Engineer: The target is an HTH araC/xylS-type domain-containing protein from Paenibacillus xylanivorans: MQYYIRDHYPEPNLSLELVSNSAGLSSSYLGKLFKGSTGQSFSEYLNHTRLEMARELLLTTKDTAAKISETVGMYNITYFSTLFKKKYGASPSAYREQASIRGVEDDLFNGNQKSEGIGDNAD

The starting binder is a nanobody: QVQLQESGGGLVQPGGSLRLSCAASGSIFSIQYMGWYRQAPGKQRELVAAITPRSSAVYADSVKGRFTISRDNAKNTVYLQMNSLKPEDTAVYYCTAKDRLSSVRYWGQGTQVTVSS

The predicted pose of the binder on its target:
């Protein structure tokens, strides 16, 4: 079940009902099994998976929050932004900006250290 | 590829001012920040000031209150206003742009700033 979410989380219609029907099982039964084994509901786990991937994309791409929301399977941008802010403490755009500021501050700190590089080619 | 074009360096007396400009062009990667490094003779390059895509500015302590970084997003141009210049500000000033995705850093060719009586 968890591996299925990892492979399919971008699919906007992914739901416990859809997975249950394809497996020929009741969604109530699978939901209880899932929560028992993971400690989270299917919806909670899916949302956290999508939000974690969205966070990664915010830090590693130039895509807009709207584009990232669609990429991770969340087509309601307002709902996406609300959940993202709840989980990470800032809106998607503010989160990206905070990461840029931390990147500058890290470079200032490292630049003010004794960093007379000797034979170091790592960038 | 990103190309950076600097201008505005020169010779100035202590207490004077200069304004540096850096225009960015070319293939755009995910830019985390643009800014200015400087390198005095016999020293390592040090970050002086940087500005984020949403115009948050960060400064080294040695220049805080004297230097102001700003940007014109429409022109992809960053400016460094340097006031109250001191002899220790003498250096080659390099424009930089840091790519968020790969941590690749792009450099201008540098512009000399000399503060001398």
């Amino acid at each position: 079940m968890q591996y299925y979410i990892r492979d399919h989380y971008p699919e906007p219609n992914l739901s416990l009902e859809l997975v249950s029907n394809s497996a020929g099982l009741s969604s109530s039964y699978l939901g209880k099994l899932f929560k028992g084994s993971t400690g989270q509901s299917f919806s909670e786990y899916l949302n956290h998976t999508r939000l974690e991937m969205a966070r990664e994309l915010l830090l590693t791409t130039k895509d807009t929050a709207a584009k990232i929301s669609e990429t991770v399977g969340m087509y309601n941008i307002t709902y996406f932004s609300t959940l993202f802010k709840k989980k990470y403490g800032a809106s998607p755009s503010a989160y990206r900006e905070q990461a840029s500021i931390r990147g500058v501050e890290d470079d200032l700190f490292n630049g003010n250290q004794k960093s007379e590089g000797i034979g170091d080619n790592a960038d | 590829q990103v190309q950076l074009q600097e201008s505005g360096g020169g010779l100035v007396q202590p207490g004077g001012s200069l304004r540096l400009s850096c225009a960015a062009s070319g293939s755009i990667f995910s830019i985390q920040y643009m800014g200015w490094y400087r390198q005095a003779p016999g020293k390592q390059r040090e970050l002086v000031a940087a500005i984020t895509p949403r115009s948050s500015a960060v400064y080294a302590d040695s220049v805080k209150g004297r230097f102001t970084i700003s940007r014109d997003n429409a022109k992809n141009t960053v400016y460094l206003q340097m006031n109250s210049l001191k002899p220790e500000d003498t250096a080659v000033y390099y424009c930089t742009a840091k790519d968020r995705l790969s941590s690749v850093r792009y450099w201008g060719q540098g512009t000399q700033v000399t503060v001398s009586s």

How does it sit?

Analyst: Every structure and binding effect here is computed rather than measured. Numbering is sequential along each chain, not an antibody scheme.

The nanobody lies along a helical surface. In CDR2, T52 and S56 hydrogen-bond to target E97 and rest against target I101. Binder Y33, L47, A50 and V58 cover the patch around target V104 and L108. Target D107 takes a hydrogen bond from binder Y33 and salt bridges from binder K98 and R105.

Engineer: The first candidate is A50->G + R54->K, in CDR2. A50 touches target V104, and R54 target E97.

Analyst: It is a better predicted binder and becomes the incumbent. G50 only grazes target V104, K54 stays against target E97, and Y33 now also reaches target G103. Removing a methyl may let the helix settle differently, though neither mutation is isolated.

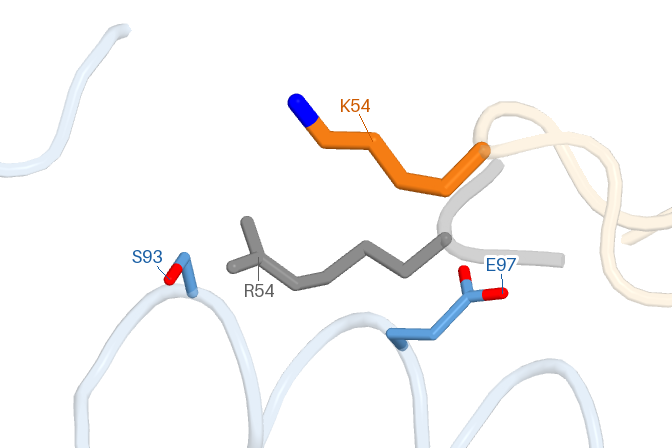
R54->K beside target S93 and E97, with the old side chain gray, the new one orange and target residues blue. Here and below, any dashes link polar atoms that lie close in one sampled model; the discussion ignores those that don't recur across predictions.

Engineer: What about P53->E + V104->K? Binder P53 in CDR2 brushes target S100, and binder V104 in CDR3 has no lasting contact.

Analyst: The pair is predicted to strengthen binding and is kept. E53 finds no steady partner, K104 skims target D123, and Q32 loses its backbone hydrogen bond to target S100. These contacts don't explain the gain.

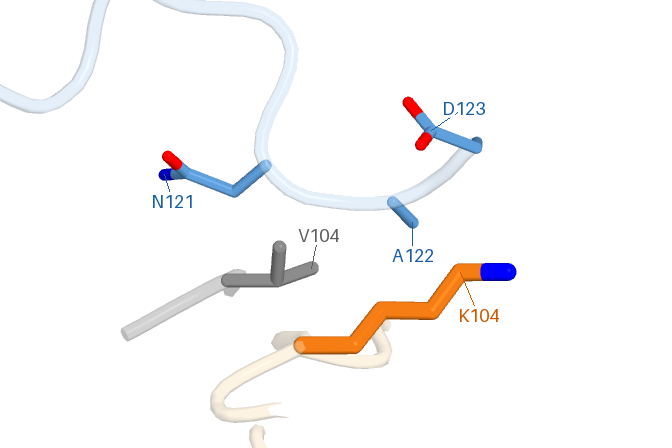
V104->K near target N121, A122 and D123.

Engineer: And S30->A + L101->T? S30 in CDR1 grazes target K62, while L101 in CDR3 rests on target T60.

Analyst: This candidate is predicted to bind more tightly and takes over. A30 settles against target T61, T101 hardly meets target T60, and Q32 regains its backbone bond. Smaller side chains may fit this edge of the site better.

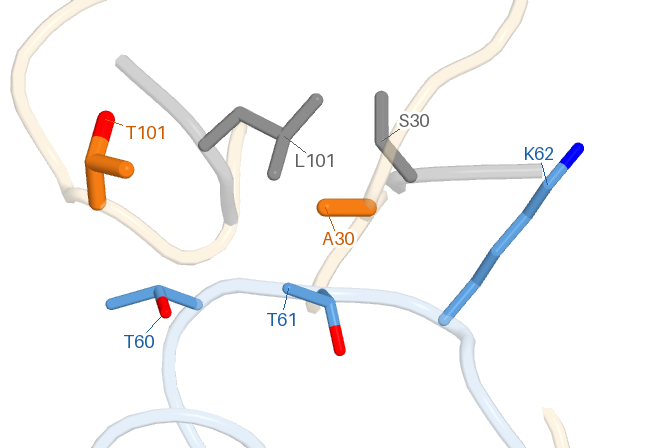
S30->A + L101->T near target T60, T61 and K62, with the old binder overlaid on the new pose.

Engineer: Take Q32->F + Y33->F, in CDR1. Q32 lies against target S100; Y33 covers target G103 and V104 and bonds to target D107.

Analyst: That is a far poorer predicted binder, with no reliable pose. Phenylalanine lacks the hydroxyl that bonds to target D107, which may matter, but so may the bulk at 32.

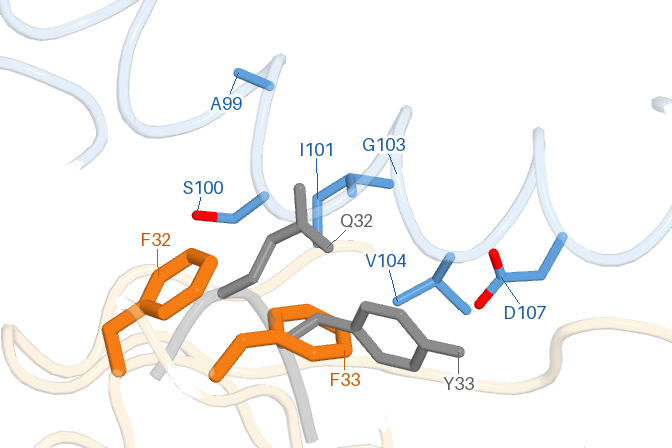
Q32->F + Y33->F near target S100, G103, V104 and D107.

Engineer: How about Y33->R + T52->D? Besides that tyrosine, it changes the threonine touching target E97, S100 and I101.

Analyst: It is predicted to weaken binding greatly, and its placement is uncertain. Aspartate could repel target E97, while arginine may replace the ring's packing poorly.

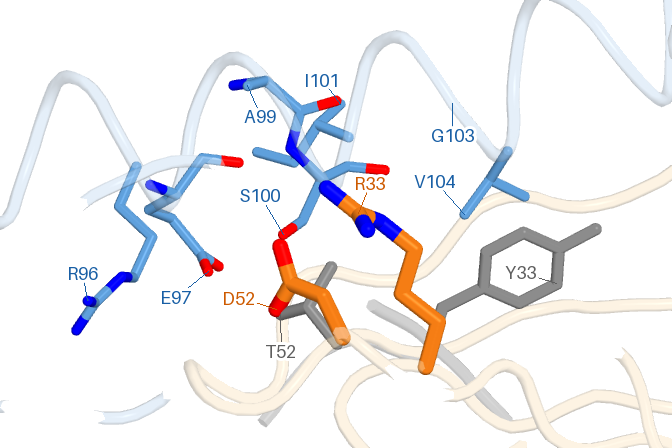
Y33->R + T52->D overlaid on the incumbent's pose, near target E97, S100 and V104.

Engineer: T52->M + K54->R changes CDR2 residues that both meet target E97. What happens?

Analyst: The pair is predicted to be very harmful, and no dependable pose emerges. The starting design accommodates R54, so suspicion falls on methionine, which is longer than threonine and lacks its hydroxyl.

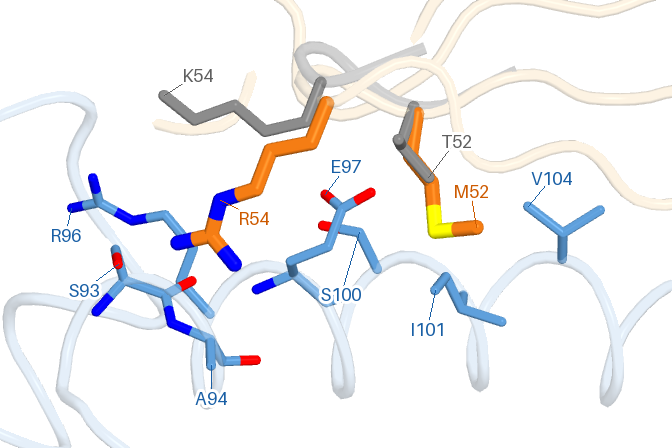
T52->M + K54->R overlaid on the incumbent's pose, near target E97, S100 and I101.

Engineer: And Q32->G + S102->T? Q32 contacts target S100, while S102 in CDR3 has no regular partner.

Analyst: It is predicted to bind far more weakly, without a trustworthy pose. Glycine may remove packing and loosen the loop beside Y33, though this pair alone cannot assign blame.

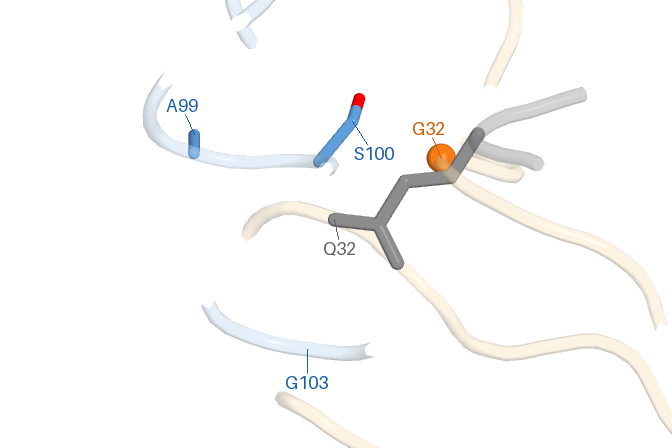
Q32->G near target A99, S100 and G103.

Engineer: Consider V58->L + K98->T. V58 in CDR2 touches target V104 and L108; K98 in CDR3 pairs with target D107.

Analyst: The result is a much poorer predicted binder that cannot be placed with confidence. Threonine cannot make the salt bridge, and leucine might crowd the hydrophobic patch.

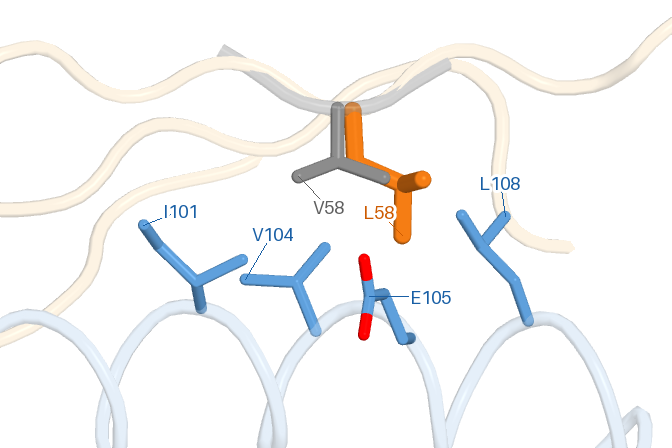
V58->L overlaid on the incumbent's pose, near target V104, E105 and L108.

Engineer: What of K54->N + R105->Y? K54 touches target E97, and R105 in CDR3 now forms salt bridges with target D107 and D120.

Analyst: The pair is predicted to be harmless but no real gain, so the incumbent stays. N54 still meets target E97, Y105 lies against target D107 and hydrogen-bonds to it, and T101 bonds to the backbone of target T60. Neither positive charge seems essential.

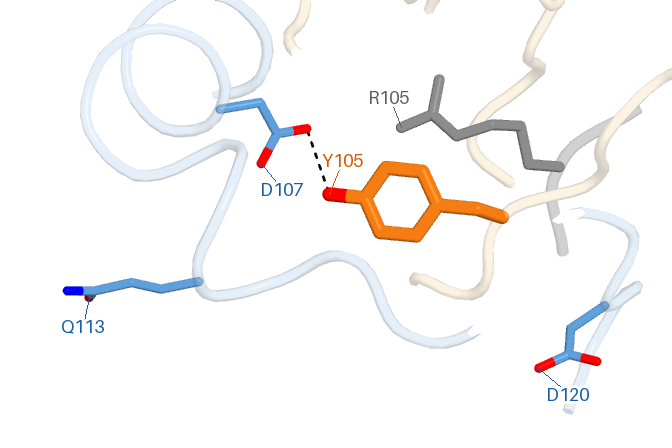
R105->Y near target D107, Q113 and D120.

Engineer: And Q32->L + R100->N? Q32 sits on target S100. Binder R100 in CDR3 bonds to that serine and touches target L59, T60 and the like-charged R96.

Analyst: This is predicted to weaken binding. L32 preserves the packing and backbone bond, but N100 only brushes target L59 and T60. Arginine's reach probably outweighs the nearby repulsion, although leucine may contribute to the loss.

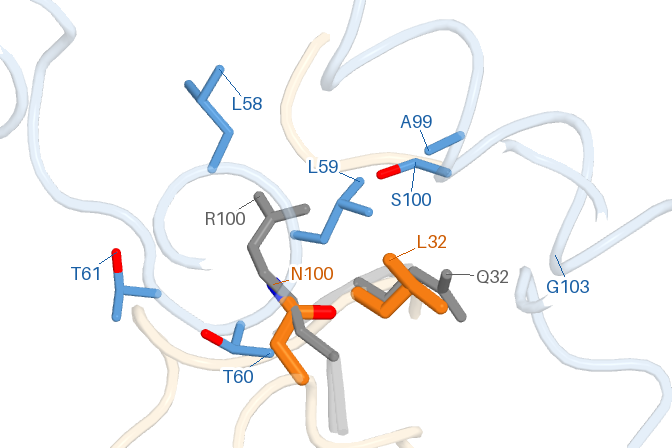
Q32->L + R100->N near target L59, T60 and S100.

Engineer: How does Y33->E + K54->R fare? Y33 bonds to target D107, and K54 lies against target E97.

Analyst: It is predicted to bind much more weakly, with no credible pose. Glutamate is the likelier cause, removing the ring and putting negative charge near target D107.

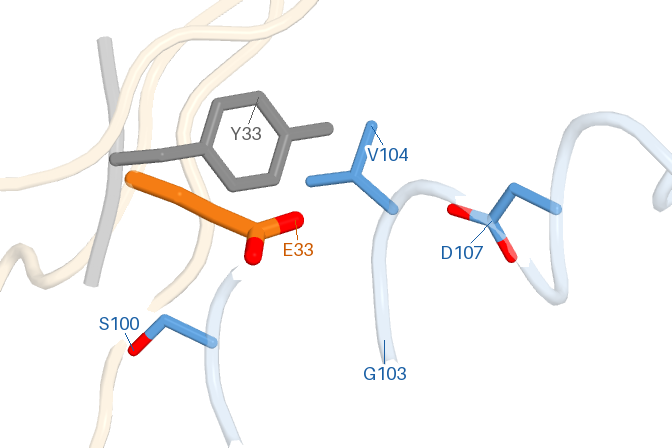
Y33->E near target G103, V104 and D107.

Engineer: Y33->R + K98->L changes a hydrogen-bond partner and a salt-bridge partner of target D107. What follows?

Analyst: Together they are predicted to be severely harmful, leaving the pose unresolved. A positive charge at 33 apparently cannot make up for losing both the ring and the lysine.

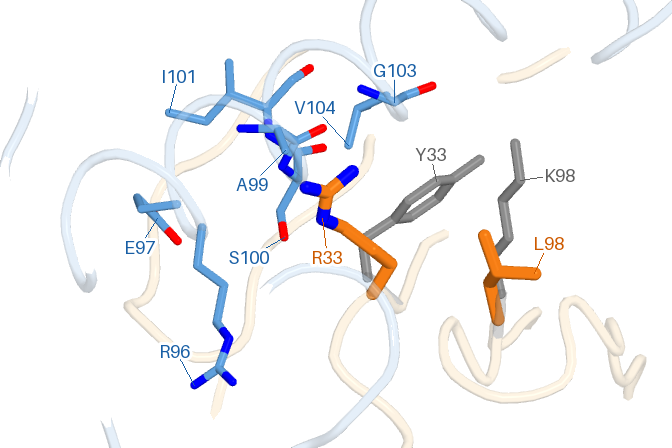
Y33->R + K98->L overlaid on the incumbent's pose, near target S100, G103 and V104.

Engineer: And S102->T + R105->L, in CDR3? S102 has no steady contact, while R105 pairs with target D107 and D120.

Analyst: It is a better predicted binder and becomes the incumbent. Neither new residue holds a contact. T101 gains a hydrogen bond to the backbone of target T60, and Q32 loses its backbone bond. The loop may sit more favorably, but the contacts give no clear explanation. R105's salt bridges appear dispensable, and tolerance of T102 points toward glycine as the problem in Q32->G + S102->T.

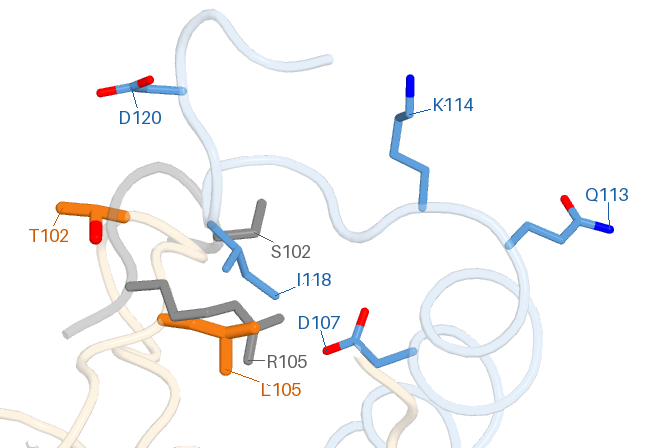
S102->T + R105->L with target D107, I118 and D120.

Engineer: What about K98->H + R100->F? K98 pairs with target D107; R100 spans target L59, T60, R96 and S100.

Analyst: They are predicted to weaken binding sharply, and no reliable pose remains. Mostly neutral histidine would likely lose the salt bridge, and phenylalanine cannot supply arginine's hydrogen bond.

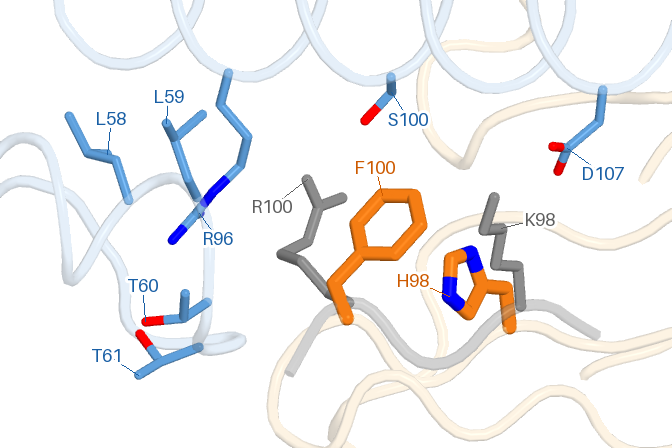
K98->H + R100->F overlaid on the incumbent's pose, near target L59, R96, S100 and D107.

Engineer: Take T52->V + Y59->N, in CDR2. T52 bonds to target E97, and Y59 skims target L108.

Analyst: This is a far poorer predicted binder, of uncertain placement. Valine keeps threonine's shape without its hydroxyl, suggesting that the hydrogen bond matters, though losing Y59 could also unsettle the nanobody.

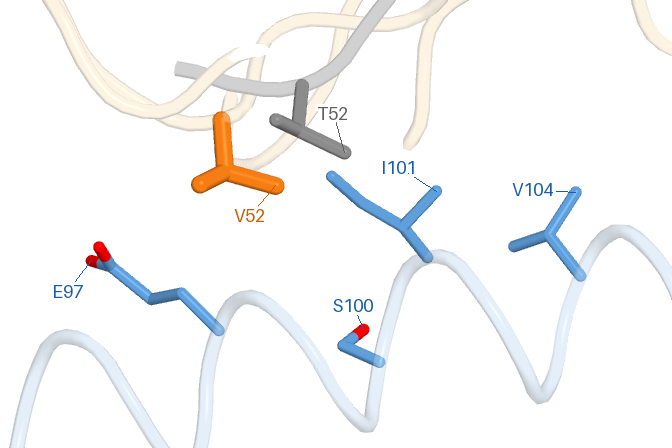
T52->V near target E97, S100 and I101.

Engineer: And F29->D + T101->D? F29 in CDR1 has no stable target contact; T101 bonds to the backbone of target T60.

Analyst: The candidate is predicted to bind far more weakly. The pose shifts: D29 forms a salt bridge with target K62, but D101 merely grazes target T60 and T61, and A30 leaves target T61 and K62. The new charge pair seemingly cannot repay the lost fit, and F29 may also support its own loop.

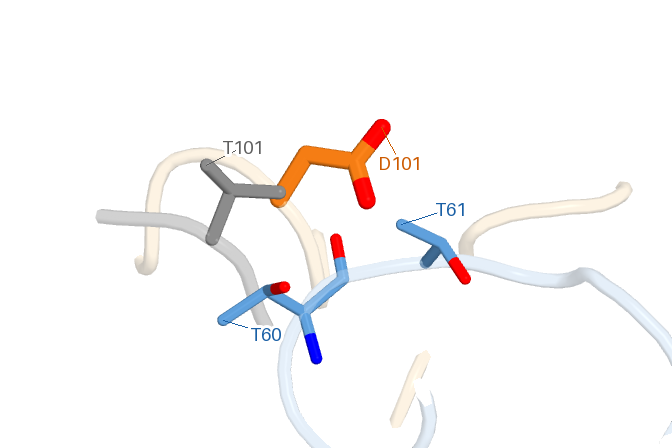
T101->D near target T60 and T61.

Engineer: How about T52->L + Y59->M? T52 meets target E97, S100 and I101, and Y59 brushes target L108.

Analyst: The pair is predicted to be very harmful, with no dependable pose. Every replacement of T52 removes its hydroxyl and fares badly, a suggestive pattern, though each comes with another mutation.

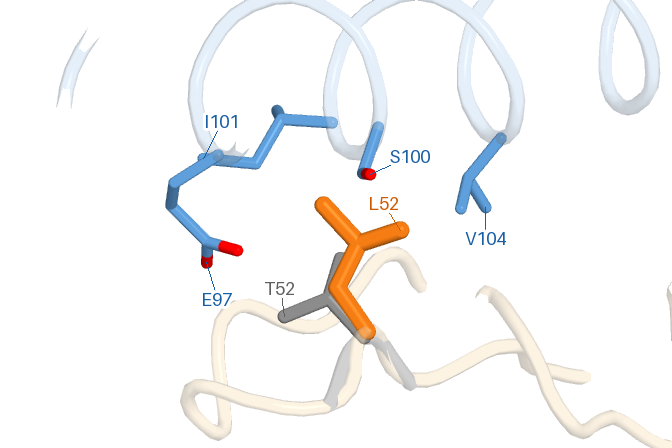
T52->L overlaid on the incumbent's pose, near target E97, S100 and I101.

Engineer: Which design comes out best?

Analyst: The one carrying S30->A + A50->G + P53->E + R54->K + L101->T + S102->T + V104->K + R105->L: QVQLQESGGGLVQPGGSLRLSCAASGSIFAIQYMGWYRQAPGKQRELVAGITEKSSAVYADSVKGRFTISRDNAKNTVYLQMNSLKPEDTAVYYCTAKDRTTSKLYWGQGTQVTVSS

It is a far better predicted binder than the start, with moderate confidence in the modelled interface.

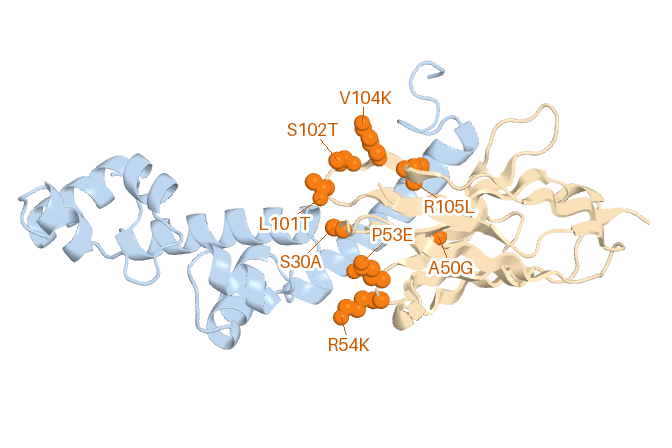
The final complex, with the target pale blue, the binder pale orange and side chains that differ from the start as orange spheres.

Engineer: So what does this target want from a binder?

Analyst: The predictions favor small hydroxyl side chains at binder 52 and 56 for target E97, tyrosine at 33 to cover the helix and bond to target D107, and lysine at 98 to pair with that aspartate. Hydrophobic L47 and V58 on the binder cover target L108. Near target T60 to K62, the favored binder has a long arginine at 100, a small residue at 30 and threonine at 101. Binder 54 and 105 look more permissive.

Since the mutations come in pairs, individual roles remain inferences. Still, the predictions argue against replacing binder Y33, T52 or K98, shortening R100, putting glycine at 32, or setting acidic side chains against target E97 and D107. They also discourage gaining a peripheral salt bridge at the expense of the existing fit.